# Design review: a nanobody against an ABM domain-containing protein

Target, an ABM domain-containing protein: MISITAIIKSKQENIEQVRNMVHHLVTETRKEDACIRYDLHTAENVFIIWEEWKDQAGLDIHNNQSYLQDFITKSETLTASPIQVYKTIQSL

Starting nanobody, numbered sequentially along the chain: QVQLQESGGGLVQAGGSLRLSCAASGGNLGLYTMAWFRQAPGKAREFAAGIRSRDGSTDYEDSVKGRFTISRDNAKNTMYLQMNSLKPEDTAVYYCAAVFPFIGPHLSGDDIYDYWGKGTQVTVSS

The predicted pose of the binder on its target:
């Protein structure tokens, strides 16, 4: 099992557009067989996703999905900073 | 699944130059954070240079800074390492590595990277 946390910080003027794009991303990602968890949390212009994946093979399939690559490409000018992605281990 | 293949290694005299290539298949490298690592005989594999997916910002190990240049050609789906002013201590197997999507501020941990090439030998003679 692979645990990931992604942090997406929208430019203030783009919050609603980024919200809609992130909601679509979550909807499509949860359809993938390898996706165990894809939980979205928000604070103003910050969107945080906690992801859990069955294995690297499943994550590879996700990373090649056109809807994810479209999201990354379209979000490039909409975010205030580069999207941060962390591979994590449960500590407690 | 992304597959990475290095090329351009060889034997070169000290002070010389080489350009390494890392060709990718099975993915769009423009969306990946990528790096070059190297492993000298009897030593741990160490970071040499990295390039971030989105903004193309680069990091270099201090010992190669100013001599090595990492770059990427997204149209050819290929990453490069231009190595100038080569020294005998640059002798190593050089590996390209990739991870999707980009990650935090530090690129130097080899455990970050999910995809690895098989390596190409660089030998610098005195």
């Amino acid at each position: 099992m692979i645990s990931i946390t992604a942090i997406i910080k929208s430019k203030q003027e783009n919050i609603e557009q980024v919200r809609n794009m992130v909601h679509h991303l979550v909807t499509e990602t949860r359809k993938e067989d390898a996706c165990i968890r894809y939980d979205l949390h928000t604070a103003e212009n910050v969107f945080i996703i906690w992801e859990e994946w069955k294995d690297q093979a499943g994550l590879d399939i996700h990373n090649n999905q056109s809807y994810l690559q479209d999201f990354i490409t379209k979000s490039e000018t909409l975010t205030a900073s580069p999207i941060q992605v962390y591979k994590t281990i449960q500590s407690l | 699944q992304v597959q990475l293949q290095e090329s351009g290694g060889g034997l070169v005299q000290a002070g010389g130059s080489l350009r390494l290539s890392c060709a990718a298949s099975g993915g769009n490298l423009g969306l990946y954070t990528m790096a070059w690592f190297r492993q000298a005989p009897g030593k741990a594999r160490e970071f040499a240079a990295g390039i971030r997916s989105r903004d193309g910002s680069t990091d270099y190990e201090d010992s190669v800074k100013g001599r090595f240049t990492i770059s990427r050609d997204n149209a050819k789906n290929t990453m490069y390492l231009q190595m100038n002013s080569l020294k005998p201590e640059d002798t190593a197997v050089y590996y390209c590595a990739a991870v999707f999507p980009f990650i935090g501020p530090h690129l130097s941990g080899d455990d970050i990277y999910d995809y690895w090439g098989k390596g190409t030998q660089v030998t610098v003679s005195s």

All structures and binding outcomes here come from computation, and none has been measured.

## CDR1 and CDR3 along the target's helices

The first variant combines L31F in CDR1 with I103F and Y115H in CDR3, and is predicted to boost affinity greatly. The starting design has no reliable placement on the target, but this variant settles into one. Binder F31 lies against the target's helical Q69 and I72, where a broad ring can plausibly bury nonpolar surface. Binder H115 rests on target Q56 and hydrogen bonds to target D60, while F103 makes no lasting contact. The credit cannot be divided among the substitutions, and all three enter the running best.

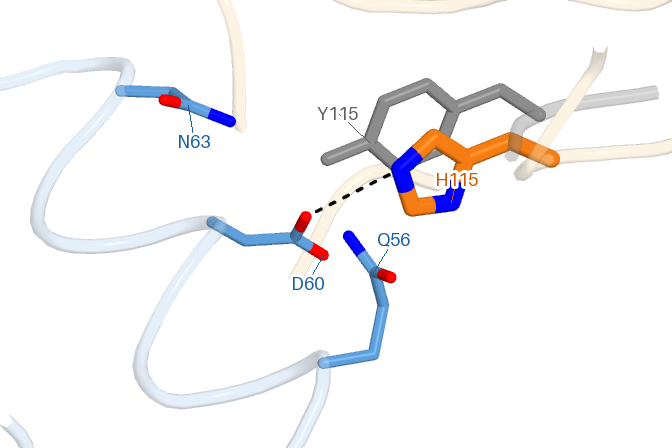
Y115H near target Q56, D60 and N63, with the old side chain in gray, the new one in orange and target residues in blue. Only one of the repeated predictions is pictured each time, with dashes for its possible hydrogen bonds; the description keeps to bonds found in a majority of the models.

With S53A in CDR2 and D114N in CDR3, the modelled hold on the target is looser. Binder position 53 stays clear of the target either way. Binder D114 rests on target Q56 and forms a salt bridge with target K87, whereas neutral N114 only hydrogen bonds to Q56. Hydrogen bonds also vanish from the binder's V2 backbone to target D60, from its N28 backbone to target N64, and from its R54 to target T73. The cost may lie in this wider loosening, and the pair is dropped.

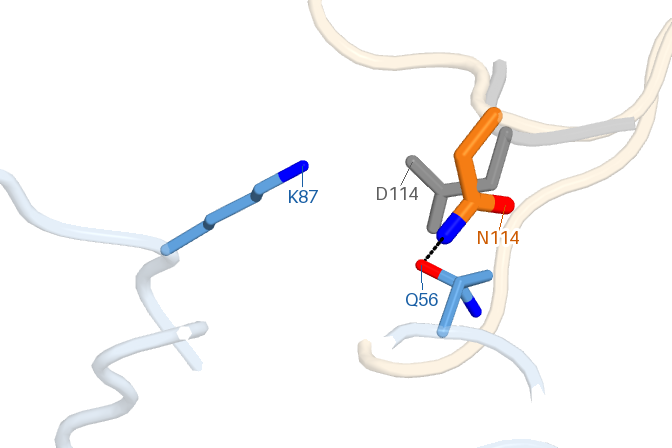
D114N beside target Q56 and K87.

If the binder takes on G26P in CDR1 and H115R, its engagement will likely be impaired. The backbone of binder G26 hydrogen bonds to target N64, and proline, which is rigid and lacks an amide hydrogen, loses that contact. Binder R115 forms a salt bridge with target D60 but gives up histidine's contact with target Q56. Although binder D114 gains a hydrogen bond to Q56, the bonds from binder V2, N28 and R54 again disappear. The running best stands.

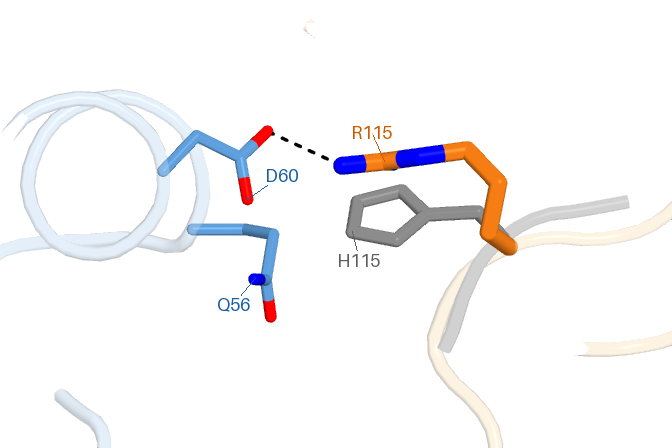
H115R beside target Q56 and D60.

For predicted binding, G26D with F31Y is detrimental. Binder Y31 keeps the ring against target Q69 and I72 and adds hydrogen bonds to the backbone of Q69 and to target T73. Binder D26, however, only grazes target N64, where glycine makes a backbone hydrogen bond. The loop may need glycine's freedom, though the tyrosine cannot be judged separately. Neither substitution is kept.

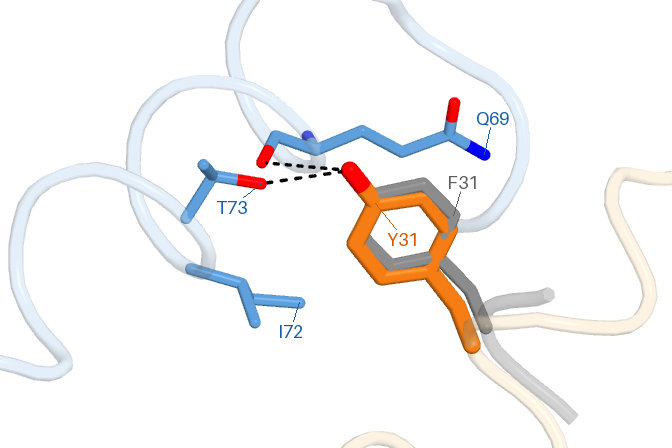
F31Y with target Q69, I72 and T73.

The D114S and H115Y substitutions are predicted to compromise affinity. Short, uncharged binder S114 loses the salt bridge and hardly reaches target Q56 or K87. Binder Y115 lies against target Q56 and D60 and hydrogen bonds to both, and binder F102 gains a backbone hydrogen bond with target V85. These gains apparently do not offset the lost charge pair and the loss of the bonds from binder N28 and R54. The running best is unchanged.

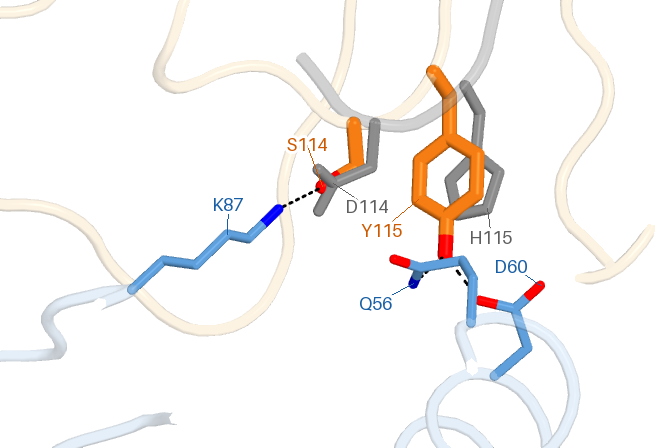
H115Y and D114S with target Q56, D60 and K87.

## CDR2 and CDR3 outside the contact surface

After S53G and the CDR3 substitution D110E, the computed hold is neither appreciably tighter nor looser. Neither binder position has a stable target contact before or after, which fits the tolerance for removing one side chain and lengthening an acidic one. The variant is not carried forward.

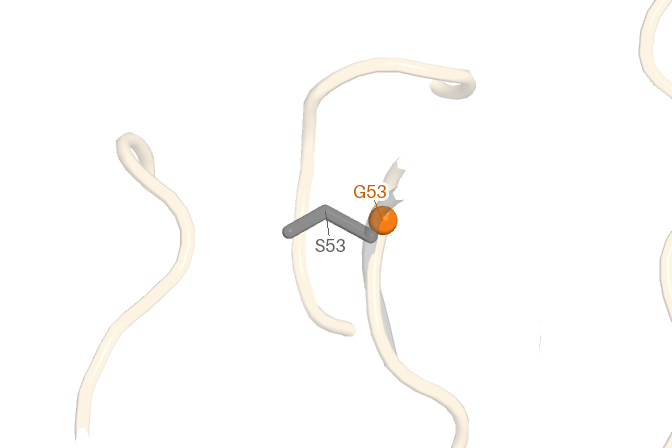
S53G, with no target residue close enough to be drawn.

If the binder takes on S53A together with G109D in CDR3, its engagement will likely be enhanced. Both positions remain away from the target, and the visible gain is that binder F102 now rests on V85 in the target's strand. Replacing a flexible glycine might steady CDR3, but the contacts do not establish a cause or say which substitution matters. Both join the running best.

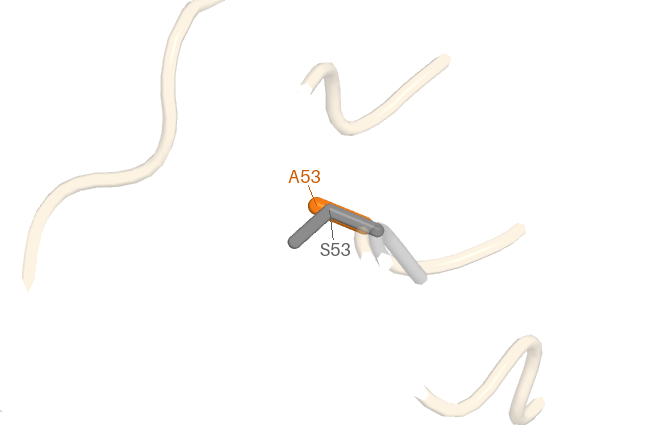
S53A, with no target residue near enough to show.

## CDR3 beside the target's Q56, D60 and K87

For modelled binding, T33N in CDR1 with D114N is beneficial. Binder position 33 has no persistent contact in either form. Binder N114 surrenders the salt bridge with target K87, stays against target Q56 and hydrogen bonds to target D60, a bond that binder H115 loses. The binder's N28 backbone also releases target N64.

An amide can donate a hydrogen bond to D60, which a charged aspartate cannot. Yet the earlier variant containing D114N lacks that bond and fares worse, so the value of asparagine seems to depend on the surrounding sequence. Both substitutions are carried forward.

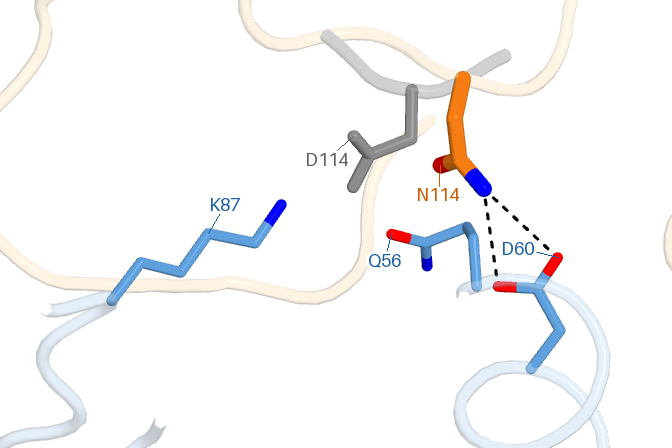
D114N among target Q56, D60 and K87.

The N114D and H115Y substitutions are predicted to compromise affinity severely. Binder D114 recovers the salt bridge with target K87 but loses asparagine's contacts with target Q56 and D60. Binder Y115 hydrogen bonds to both of those and leans on D60, which H115 now only brushes, while binder F103 gains contact with target Q84. These plausible contacts leave the size of the drop unexplained. Tyrosine at 115 again belongs to a poorer variant, and the running best stays.

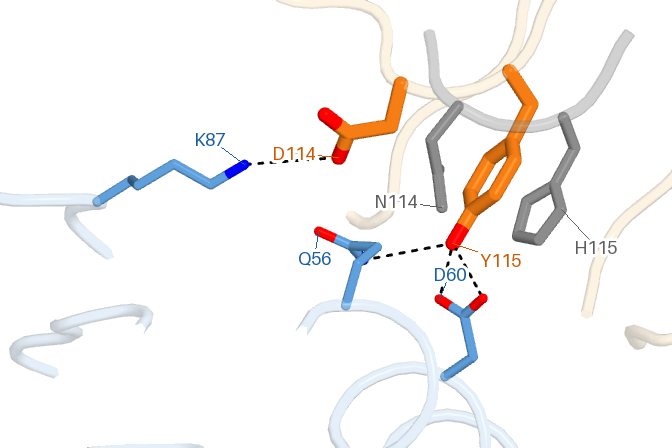
N114D and H115Y near target Q56, D60 and K87.

## The aromatic residues of CDR1 and CDR3

With F100N and P101M in CDR3, the predicted hold is far looser. In the running best, binder F100 sits against target N63 and I72, and P101 lightly contacts target V85. The variant has no dependable binding position. A small polar asparagine would cover the isoleucine poorly, and methionine removes proline's restraint on the loop, so either could contribute. Both are discarded.

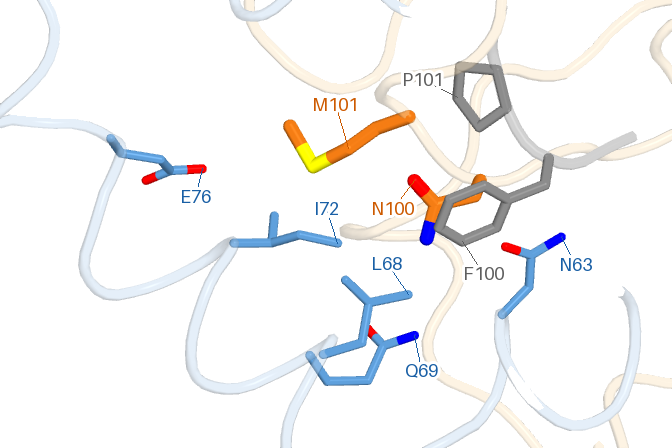
F100N and P101M near target N63, L68, Q69, I72 and E76.

If the binder takes on F31L and F103I, restoring the starting residues, its engagement will likely be greatly impaired. Binder F31 covers target Q69 and I72 in the running best. By this stage F103 also engages the target, lying on Y86 and forming a backbone-to-backbone hydrogen bond with V85. Without these rings the binder cannot be placed reliably, even with the other accumulated substitutions. Aliphatic side chains seem inadequate at one or both sites, and the phenylalanines stay.

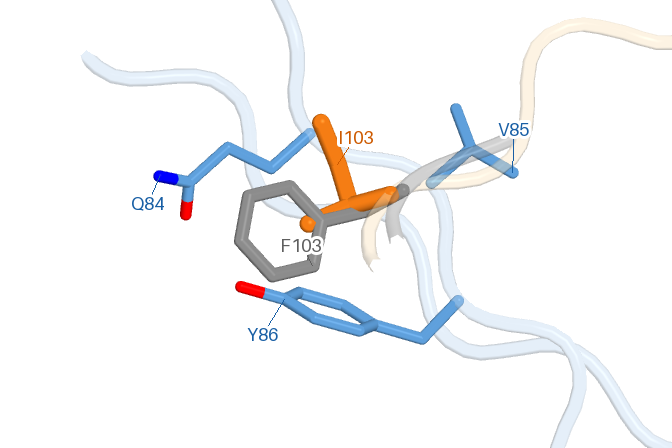
F103I beside target Q84, V85 and Y86.

For computed binding, F31L with F103G is strongly detrimental, and the placement is again uncertain. Glycine could in principle keep the backbone bond to target V85, but it has no side chain to lay on target Y86 and makes the loop more flexible. Since leucine also replaces the ring facing target Q69 and I72, the loss cannot be assigned to either site. The variant is set aside.

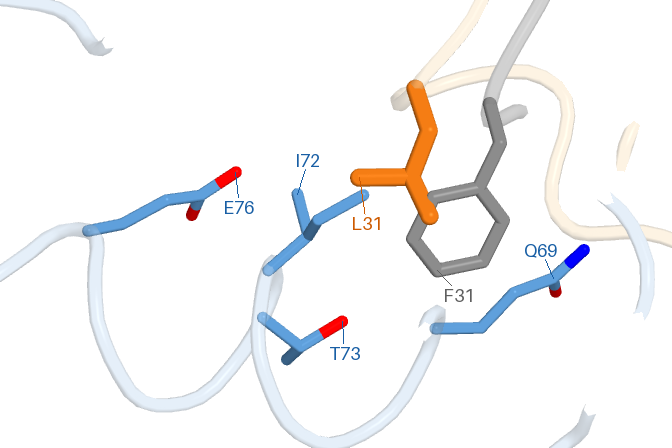
F31L near target Q69, I72, T73 and E76.

The G26S, F31L and F102I substitutions are predicted to compromise affinity heavily. They alter the glycine bonded to target N64, the ring on target Q69 and I72, and binder F102, which lies across target V85 and K87. No trustworthy arrangement emerges. Branched isoleucine may cover the valine and the lysine's hydrocarbon stem less well than a flat ring, but the accompanying changes prevent a separate verdict. None is adopted.

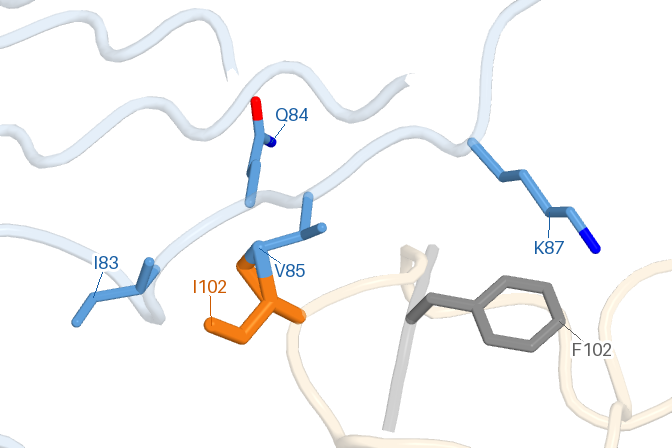
F102I beside target I83, Q84, V85 and K87.

Under F31L, F100L and P101I, the modelled hold is much looser. Binder F31 and F100 both meet target I72 in the running best, and P101 sits at the edge of target V85. The replacements are all hydrophobic, yet the binder has no well-defined position. This suggests that ring shape or loop geometry matters beyond hydrophobicity alone. The running best is retained.

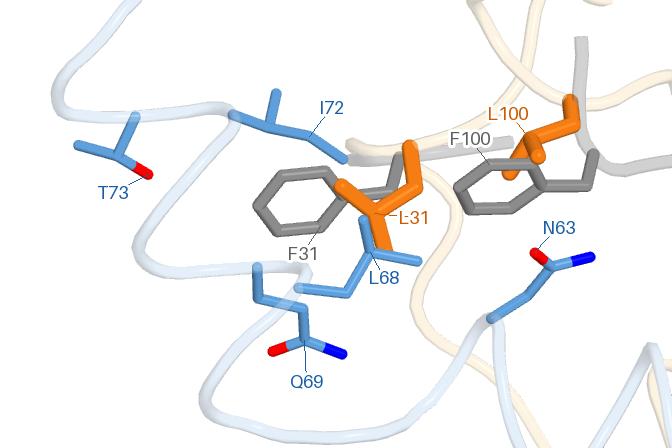
F100L and F31L around target N63, L68, Q69, I72 and T73.

## CDR1 and CDR2 at the target's N64 and E76

If the binder takes on G27E, F31Q and R54P, its engagement will likely be badly impaired. Before the change, binder G27 skims target N64, F31 covers target Q69 and I72, and R54 in CDR2 forms a salt bridge with target E76. Afterward the complex is too uncertain to assign contacts. Glutamine offers less nonpolar surface, proline cannot supply the charge, and glutamate may crowd CDR1. The variant is dropped.

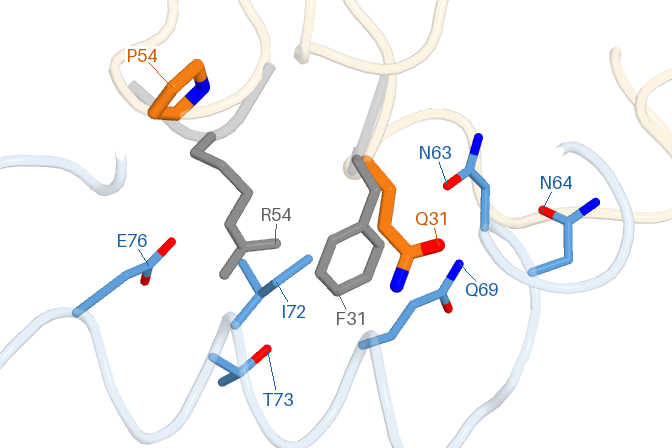
F31Q and R54P, with the variant laid onto the earlier design's pose, near target N63, N64, Q69, I72, T73 and E76.

For predicted binding, Y32F in CDR1 with R54N is highly detrimental. Binder Y32 hydrogen bonds to target N64, and phenylalanine keeps its ring but lacks its hydroxyl. Asparagine has neither the reach nor the charge that binder R54 brings to target E76. The variant has no settled placement, suggesting that at least one of these polar contacts helps orient the binder. Neither change is kept.

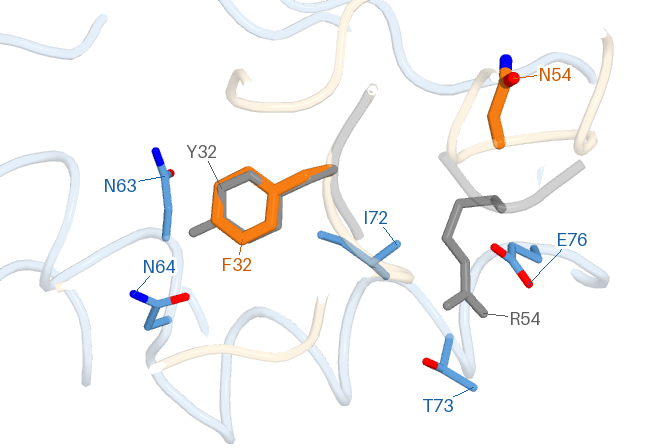
R54N and Y32F, with the variant overlaid on the earlier design's pose, near target N63, N64, I72, T73 and E76.

The Y32W and N114F substitutions are predicted to compromise affinity sharply, and the binder again lacks a reliable position. Tryptophan is bulkier than binder Y32 and presents its hydrogen bond donor differently, so it may miss target N64. Phenylalanine cannot reproduce the bond from binder N114 to target D60, and would put a nonpolar ring beside that acid and target Q56. The running best remains.

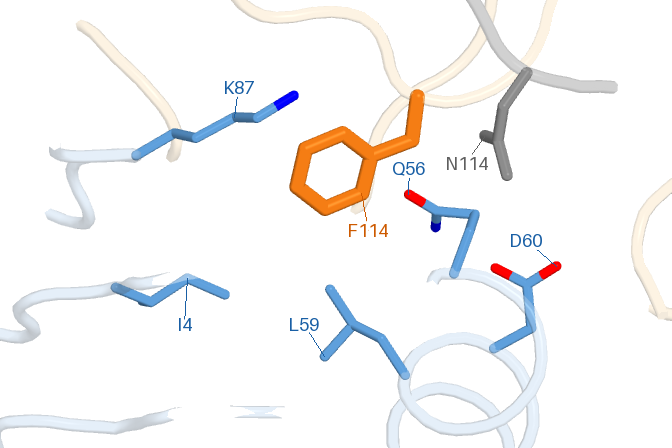
N114F near target I4, Q56, L59, D60 and K87.

With R54K and F103L, the computed hold is far looser. Binder K54 keeps the positive charge but lies against target P82 instead of pairing with target E76. Binder L103 preserves both the backbone bond to target V85 and the contact with target Y86. The lost salt bridge is the clearest difference, suggesting that arginine's reach and geometry matter, although leucine may also cover Y86 less well. The variant is not adopted.

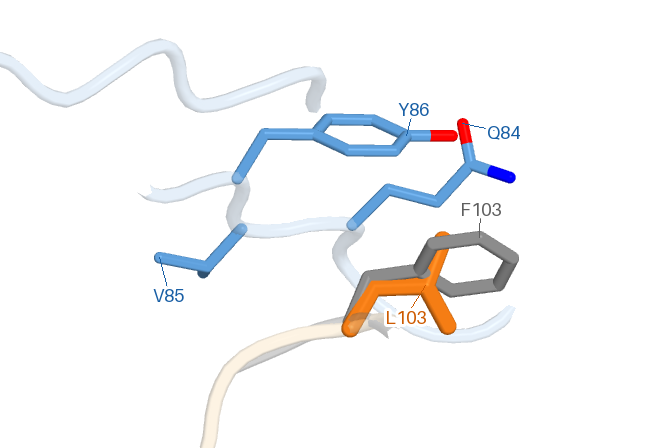
F103L beside target Q84, V85 and Y86.

## The interface as a whole

The best design overall is the variant that adds T33N and D114N. It carries L31F, T33N, S53A, I103F, G109D, D114N and Y115H, and is predicted to bind far better than the start, with a confidently modelled interface.

Its sequence: QVQLQESGGGLVQAGGSLRLSCAASGGNLGFYNMAWFRQAPGKAREFAAGIRARDGSTDYEDSVKGRFTISRDNAKNTMYLQMNSLKPEDTAVYYCAAVFPFFGPHLSDDDIYNHWGKGTQVTVSS

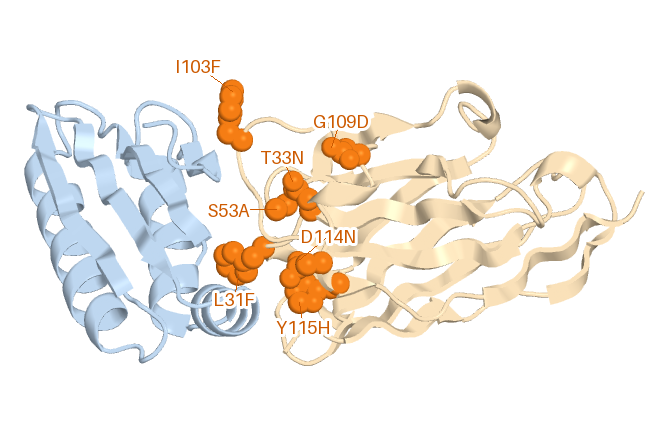
The final complex, with the target in pale blue, the binder in pale orange and side chains that differ from the start as orange spheres.

The predictions favor aromatic coverage of both the target's helices and its strand. Binder F31 and F100 share target I72 and extend to Q69 and N63, respectively. Binder F102 lies on target V85 and K87, while F103 rests on Y86 and pairs with the backbone of V85.

Around these rings, the predictions favor specific polar partners: binder G26 and Y32 for target N64, arginine at 54 for target E76, and, in the final sequence context, asparagine at 114 for target Q56 and D60, with histidine beside it at 115. Binder positions 33, 53 and 109 make no steady contact, so any contribution from them is probably indirect.

The predictions argue against exchanging the phenylalanines for aliphatic or small polar residues, disturbing G26, P101 or Y32, replacing R54 even with lysine, or putting tyrosine or arginine at 115. Every variant changes several residues, so these preferences rest on combinations. A new hydrogen bond or salt bridge is not enough reason to keep a substitution, since several variants gain one and are still predicted to bind worse.